Nanobody substitutions against a bacterial CN hydrolase domain protein

The target was a bacterial protein containing a CN hydrolase domain. Its binding site combined a helical stretch with neighbouring strands and loops.

Target sequence: MARYKKGFCNLSGDREKPHIVVLPELTVSNCYIKHLKELSKVINSVVIAGLDFQVNAGNKVSNKAVVVIPNNWTNTQRSTRTSCIYFGKTHFSNEELELFKKLNTHYKPKDKYSHLPDHVNYIIDAGPFGNIGVAICSDFFDIERFVIYKGKIHHMIVISNNMDTNSYYFLAEAIARLVFCNVVICNTGYYGDSIAFSPYREPFKRIIYRHQGQQLFSSQVVSLPVVSLDEAQRNPTSPPSDNGKSIFKSAPPGYIRHI

Starting nanobody: EVQLVESGGGLVQPGRSLTLSCAASGFTVSEYLMTWYRQAPGKQRELVAFIWNGYTDYADSVKGRFTISRDNAKNSIYLQMNSLRPEDTALYYCAANTGRRGGDGELRTYWGQGTQVTVSS

Structure prediction before any mutation:
């Protein structure tokens, strides 16, 4: 049985390297994507990183993330190249929209700033490490996104720059139960409260990680259940058990695994 | 409490340069939209330049002559003003917008008291 280790926030100096490294929303300048590619090759890990705002033609502002995938990341061979996938924020927060309104009072109509949403909901197929759904900050409040992902993902990865950290904590637990997946929130260290949840039966196991210190920039390697969660998703009436007890909470009513 | 303190204004001849500074306390400049405004006597306040998450933009009247920058270690922003013209004469203000607060909090703008720039022909 293969054991998989997944981090949501790290370059490790340890012998064991994370499979996936996650950086928060609005963390990496667009001109440094080449450095993310080199990092991904060196540590042989997928890197998911929030990018600074990008201003496109017509002063349309996008908020994107890059997924950098080294070509040999699932084996021990050295990676020699990478590929990149981008995903973007769909729903800007009310505060962000109000900021555009105030800024735009100083511009002629043709020069006003607006947001450029990405309306695609992405699933990243990470092979033996599972299917990954993604959300940028305020997209985590998009109930339609969870309906789309239900039955299709093992991990929900959220990158954020969010001050209202308690709302994310509550929502992470709810989504882990309702979508029946792991939930990882990588929030800026400035506000803290990066979180990893799994839908374990035992309450004390569900919070895999929670970093609540503000302005304490840290990294943590966490391990997420993949194989046992996949088994629970495929076999809701005969879920995996340990010592006669189910490992996970029951799949929610009406849960259907679509893959 | 949030404070913004501008400095570096003065009297200069046309064609010369000045650098304005805005020192911030009570918040981190890199987390907010930071803006330079100016107001000439009898005129409306106008946007000069802003910096937001590494992105910068300028009013058409100053583009190519003025440069906004940020120093995170000093928690400050700057306005480098080159090739000054008499029409650049104004009281220059630094402003911070708090649009990065989570939840339904009120969006606020914090203002400095301003620094005078006078370009004498």
């Amino acid at each position: 049985m293969a054991r998989y280790k997944k981090g949501f926030c790290n370059l490790s100096g340890d012998r064991e390297k994370p499979h996936i490294v996650v950086l928060p929303e609005l963390t990496v300048s667009n001109c440094y994507i080449k450095h993310l590619k080199e990092l991904s090759k060196v540590i042989n890990s997928v890197v998911i990183a929030g990018l600074d705002f990008q201003v496109n033609a017509g002063n349309k502002v996008s908020n994107k993330a890059v997924v950098v995938i080294p070509n040999n990341w699932t084996n021990t061979q050295r990676s020699t190249r990478t590929s990149c996938i981008y995903f973007g924020k769909t729903h800007f927060s009310n505060e962000e929209l109000e900021l555009f309104k105030k800024l735009n009072t100083h511009y002629k109509p043709k020069d006003k700033y607006s947001h450029l949403p990405d309306h695609v909901n992405y699933i990243i197929d990470a092979g033996p490490f599972g299917n990954i759904g993604v959300a940028i900050c305020s997209d985590f409040f998009d109930i339609e996104r969870f309906v789309i992902y239900k039955g299709k993902i093992h991990h929900m990865i959220v990158i954020s720059n969010n001050m209202d950290t308690n709302s994310y904590y509550f929502l992470a637990e709810a989504i882990a139960r309702l979508v029946f997946c792991n939930v990882v929130i990588c929030n800026t260290g400035y506000y803290g409260d990066s979180i990893a949840f799994s839908p374990y039966r035992e309450p004390f196991k569900r919070i895999i990680y929670r970093h609540q210190g503000q302005q304490l920039f840290s990294s943590q390697v966490v391990s997420l259940p993949v194989v046992s969660l996949d088994e629970a998703q495929r076999n809701p009436t005969s879920p995996p058990s340990d010592n006669g007890k189910s490992i996970f909470k029951s799949a929610p009513p009406g849960y259907i695994r679509h893959i | 409490e949030v404070q913004l303190v501008e400095s570096g204004g003065g009297l200069v001849q046309p064609g010369r340069s000045l650098t304005l500074s805005c020192a911030a306390s009570g918040f981190t400049v890199s987390e907010y939209l930071m803006t330079w405004y100016r107001q000439a006597p009898g005129k409306q306040r106008e946007l000069v330049a802003f910096i937001w998450n590494g992105y910068t933009d300028y009013a058409d009247s100053v583009k190519g002559r003025f440069t906004i920058s940020r120093d995170n270690a000093k928690n400050s922003i700057y306005l480098q003003m080159n090739s000054l013209r008499p029409e650049d004469t104004a009281l220059y203000y630094c402003a911070a917008n708090t649009g990065r607060r989570g939840g339904d909090g009120e969006l606020r703008t914090y203002w400095g008291q301003g620094t005078q720039v006078t370009v004498s022909s």

All structures and binding outcomes here were computed, and none was measured. Each candidate was compared with its parent, the best design up to that point. Residues are numbered sequentially along each chain, without an antibody numbering scheme, and substitutions always belong to the nanobody.

Candidate 1. R100→Y and G102→F changed CDR3 residues that only grazed the target, near M163 and E95 respectively. Of the two designs, the parent was predicted to be the far better binder. The variant could not be placed reliably, so the contacts offered no explanation, though the loop may have lacked room for two rings.

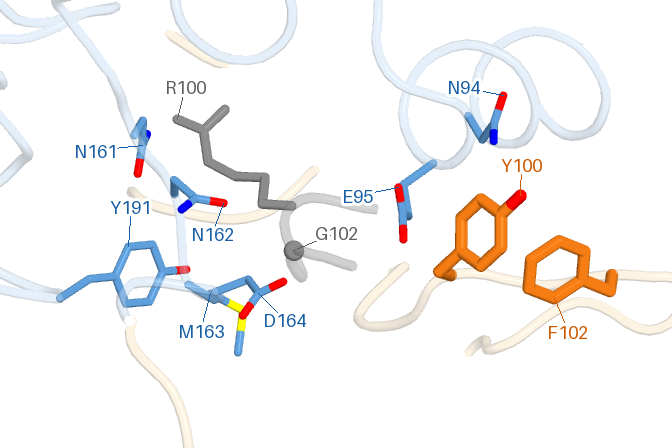
R100→Y and G102→F are overlaid on the parent's pose near target E95, M163 and Y191, with old side chains gray, new ones orange and target residues blue. These views use one predicted model apiece and draw its polar contacts as dashes; the text goes by what most predictions agree on, which may be fewer bonds.

Candidate 2. D104→E and G105→P altered two CDR3 residues that brushed target E95. The pair amounted to a large downgrade in predicted binding. No dependable bound structure emerged. Proline restricts the backbone far more than glycine does, which may have distorted the loop.

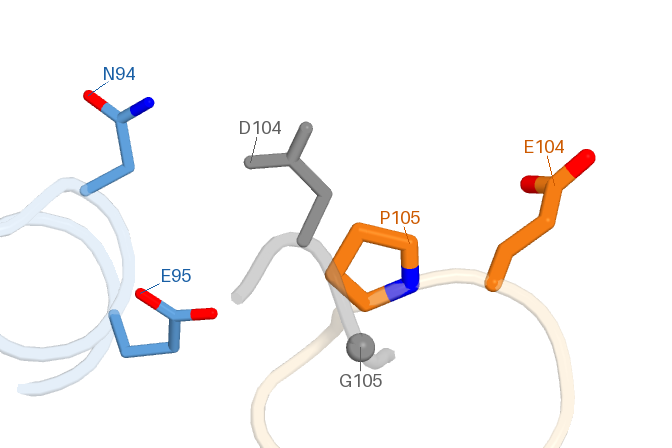
D104→E and G105→P are overlaid on the parent's pose beside target N94 and E95.

Candidate 3. In CDR3, R100→P replaced the arginine that skimmed target M163, and L107→I replaced a leucine resting against target E98, L99 and K102. Together they favored binding in the model, and this became the parent. I107 kept those contacts and added target E95, while P100 stayed peripheral. Binder N53 gained a backbone hydrogen bond with target F53, and binder D57 lost its bond to target Y107. A closer fit to the helix may have helped, but neither substitution was tried alone.

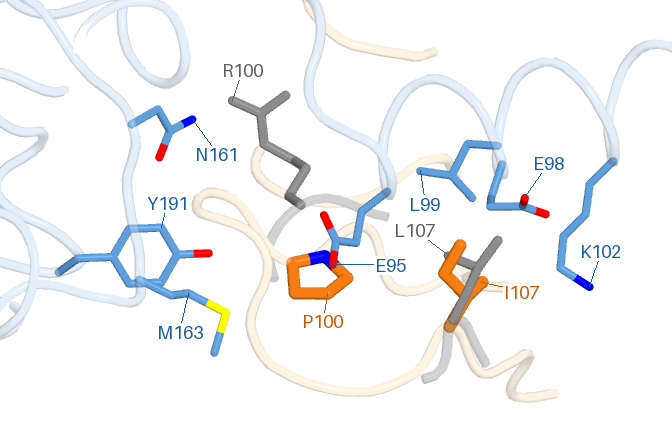
L107→I and R100→P are shown with target E95, E98, L99, K102 and M163.

Candidate 4. Y55→I replaced a CDR2 tyrosine that lay against target V55 and Y113 and hydrogen-bonded to the latter. It was predicted to strengthen binding and was carried forward. I55 gave up the bond but touched target F53, V55, V61 and Y113, and binder D57 regained its bond to target Y107. This hydrophobic patch probably suited an aliphatic side chain better.

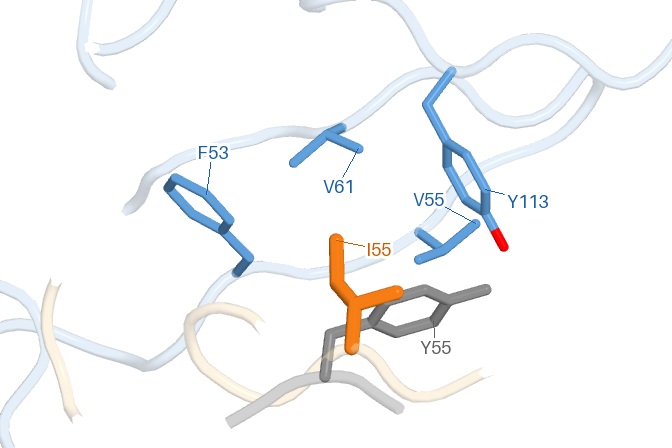
Y55→I is shown among target F53, V55, V61 and Y113.

Candidate 5. R101→L and G102→Q changed CDR3 residues that had no lasting target contact in the parent. The computed interaction was essentially unaffected, so the parent stayed. In a shifted pose, L101 met target L26, E96 and N161, while Q102 reached a patch including target C137, F141 and Y168. Both formed backbone hydrogen bonds. The contacts did not explain why these additions brought no gain.

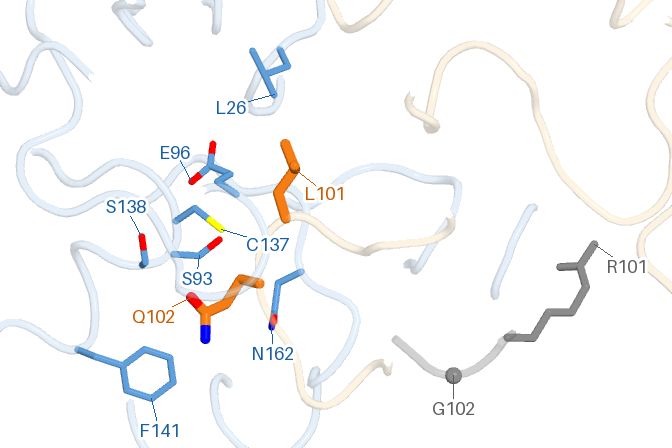
R101→L and G102→Q are shown near target L26, E96, C137 and F141, with the parent overlaid on the new pose.

Candidate 6. N53→R changed a CDR2 residue touching target L26 and F53, while I55→Y put tyrosine back at the hydrophobic patch. The prediction was a probable loss in affinity. The pose moved, and R53 formed a salt bridge with target D52 but lost the backbone bond to target F53. Y55 again hydrogen-bonded to target Y113. Given candidate 4, tyrosine likely carried some of the cost.

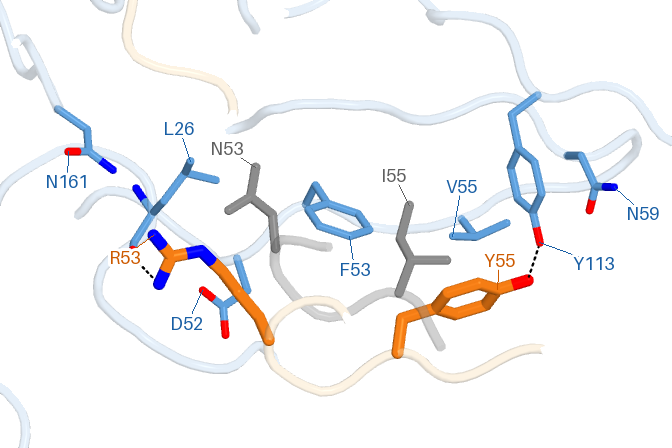
N53→R and I55→Y are shown with target L26, D52, F53, V55 and Y113.

Candidate 7. I55→M changed the residue facing target F53, V55, V61 and Y113, and P100→R restored arginine where proline had grazed target M163. Between parent and variant, the variant was the better predicted binder, and it became the parent. M55 kept the same partners and R100 remained marginal. Flexible methionine may have fitted the patch more comfortably, but the contacts did not show which substitution mattered.

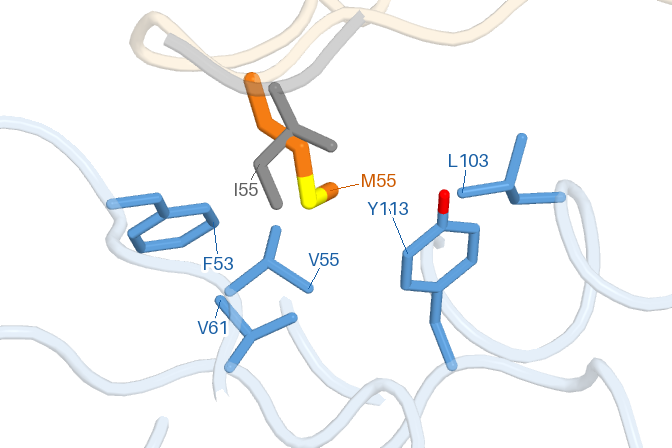
I55→M is shown among target F53, V55, V61, L103 and Y113.

Candidate 8. D57→V replaced the CDR2 aspartate hydrogen-bonded to target Y107 and Y113, and N97→E changed a CDR3 neighbour of target K102. This was a downgrade to modelled binding. E97 made a salt bridge with that lysine, but V57 merely leaned on target Y113, which binder F50 and M55 no longer touched. The losses around the tyrosines probably outweighed the new charge pair.

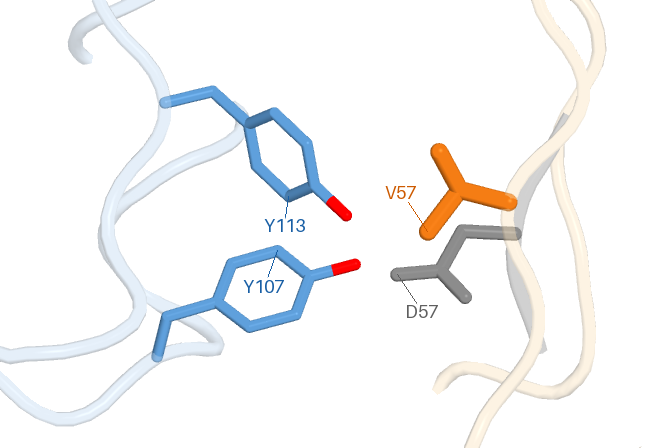
D57→V is shown beside target Y107 and Y113.

Candidate 9. L33→R changed a CDR1 leucine lying against target L103, and R100→H changed the arginine near target M163. Applied to the parent, they were predicted to disfavor binding. R33 still touched target L103 and hydrogen-bonded to the backbone of target L99, while H100 found no stable partner. Placing a charge among leucines was a plausible cost.

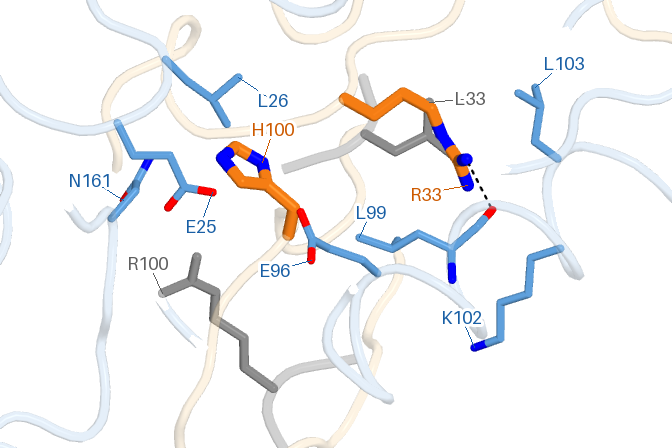
L33→R and R100→H are shown with target E96, L99, K102, L103 and N161.

Candidate 10. N53→S shortened the CDR2 residue against target L26 and F53, and G54→N enlarged a glycine that brushed target D52. Binding was expected to weaken. S53 lost target L26 and the backbone bond to target F53. N54 touched target D52 and made its own bond to the F53 backbone, which apparently did not compensate.

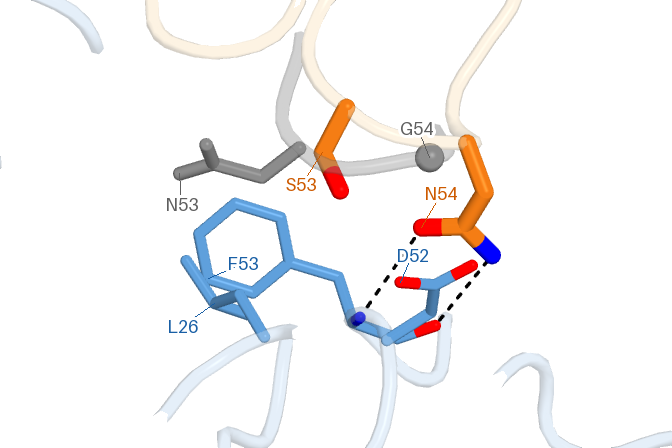
N53→S and G54→N are shown with target L26, D52 and F53.

Candidate 11. W52→L replaced the CDR2 tryptophan spanning target F53, E96, L99 and F100, and M55→I returned isoleucine to the patch around target V55. The modelled interaction was disfavored. The pose shifted, and although I55 kept methionine's partners, L52 reached only target F53 and F100. Reduced coverage of the helix probably contributed.

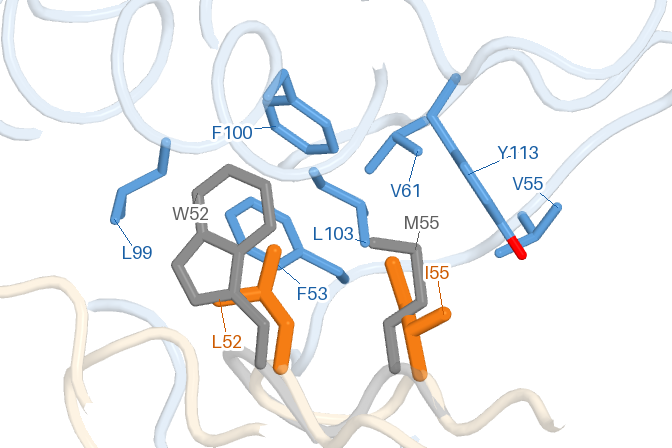
W52→L and M55→I are shown with target F53, V55, L99, F100 and Y113.

Candidate 12. D57→Y replaced the aspartate bonded to target Y107 and Y113, and R100→K changed the arginine at the edge of target M163. The model pointed to a large loss in affinity. Y57 lay against target H106 and Y107 without either hydrogen bond, and binder E31 and Y37 lost their bonds too. K100 stayed peripheral, making the bulky tyrosine the likelier cause.

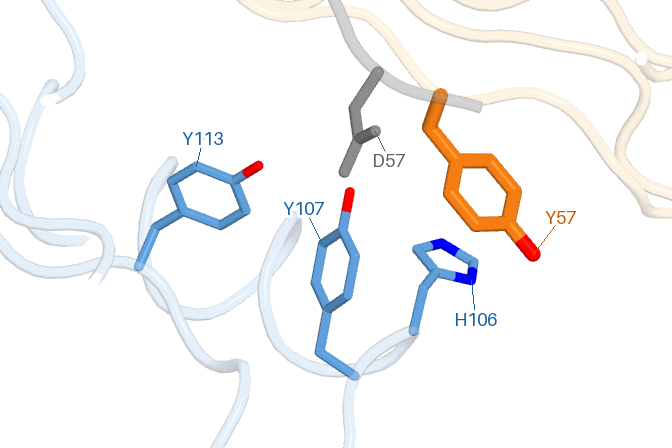
D57→Y is shown beside target H106, Y107 and Y113.

Candidate 13. M55→G changed the residue at the hydrophobic patch, and I107→P changed the one against target E98, L99 and K102. Of the two designs, the parent was by far the better predicted binder. No trustworthy pose was found. Removing one side chain and constraining CDR3 may have undermined two parts of the interface at once.

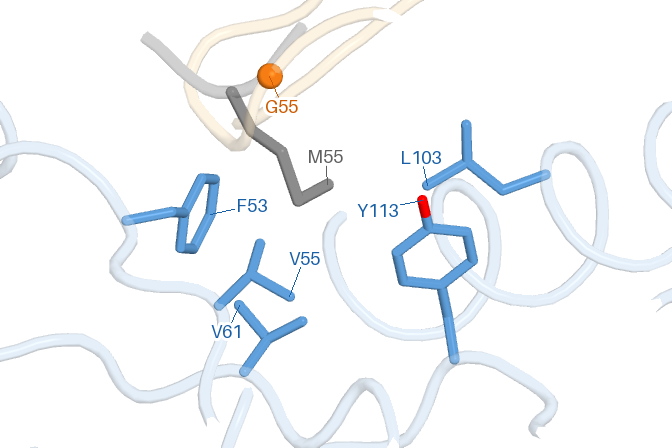
M55→G is shown with target F53, V55, V61, L103 and Y113.

Candidate 14. W52→I alone replaced the tryptophan contacting target F53, E96, L99 and F100. It was a large downgrade to predicted binding. I52 kept all of those partners except E96, and binder M55 lost touch with target F53. A small branched side chain probably could not supply the broad surface of the indole ring.

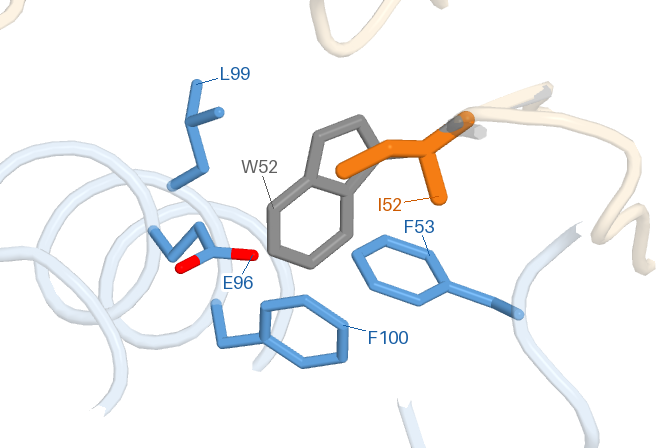
W52→I is shown among target F53, E96, L99 and F100.

Candidate 15. R100→Y changed the arginine grazing target M163, and I107→P replaced the isoleucine on target E98, L99 and K102. Together they strongly disfavored computed binding. Y100 made only glancing contact, P107 lost its hold on the helix, and binder E31 lost its bond to target N161. The missing helix contact was a plausible cause, though neither substitution was isolated.

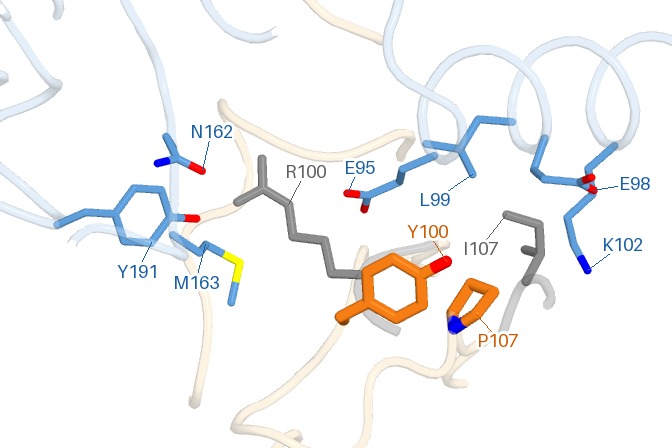
I107→P and R100→Y are shown with target E95, E98, L99, K102 and M163.

The best design overall was candidate 7, which differed from the start by Y55→M and L107→I. It was predicted to bind far better than the starting nanobody, with a confidently modelled interface.

Final nanobody: EVQLVESGGGLVQPGRSLTLSCAASGFTVSEYLMTWYRQAPGKQRELVAFIWNGMTDYADSVKGRFTISRDNAKNSIYLQMNSLRPEDTALYYCAANTGRRGGDGEIRTYWGQGTQVTVSS

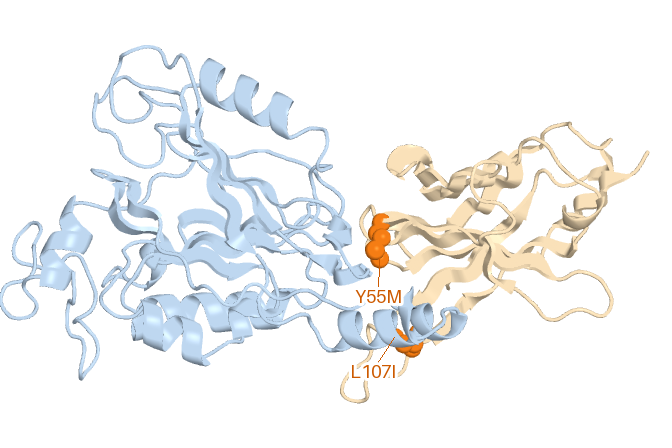
The final complex is shown with the target pale blue, the binder pale orange and the side chains changed by Y55→M and L107→I as orange spheres.

The predictions favored an interface built around CDR2. They preferred tryptophan at binder position 52, bridging target F53 and the helix, and methionine or isoleucine over tyrosine at 55, against target F53, V55, V61 and Y113. On the less direct evidence of paired substitutions, they also favored asparagine at 53, aspartate at 57 to hydrogen-bond with target Y107 and Y113, and aliphatic side chains facing the helix, with leucine at 33 and isoleucine at 107.

The changes to avoid, by these predictions, were shrinking binder W52, giving up the hydrogen bonds of D57 and probably putting a charge at 33. In CDR3, candidates with proline at 105 or 107, or with rings at both 100 and 102, fared very poorly, although proline was tolerated at 100. New salt bridges and extra loop contacts were no guarantee of better predicted binding.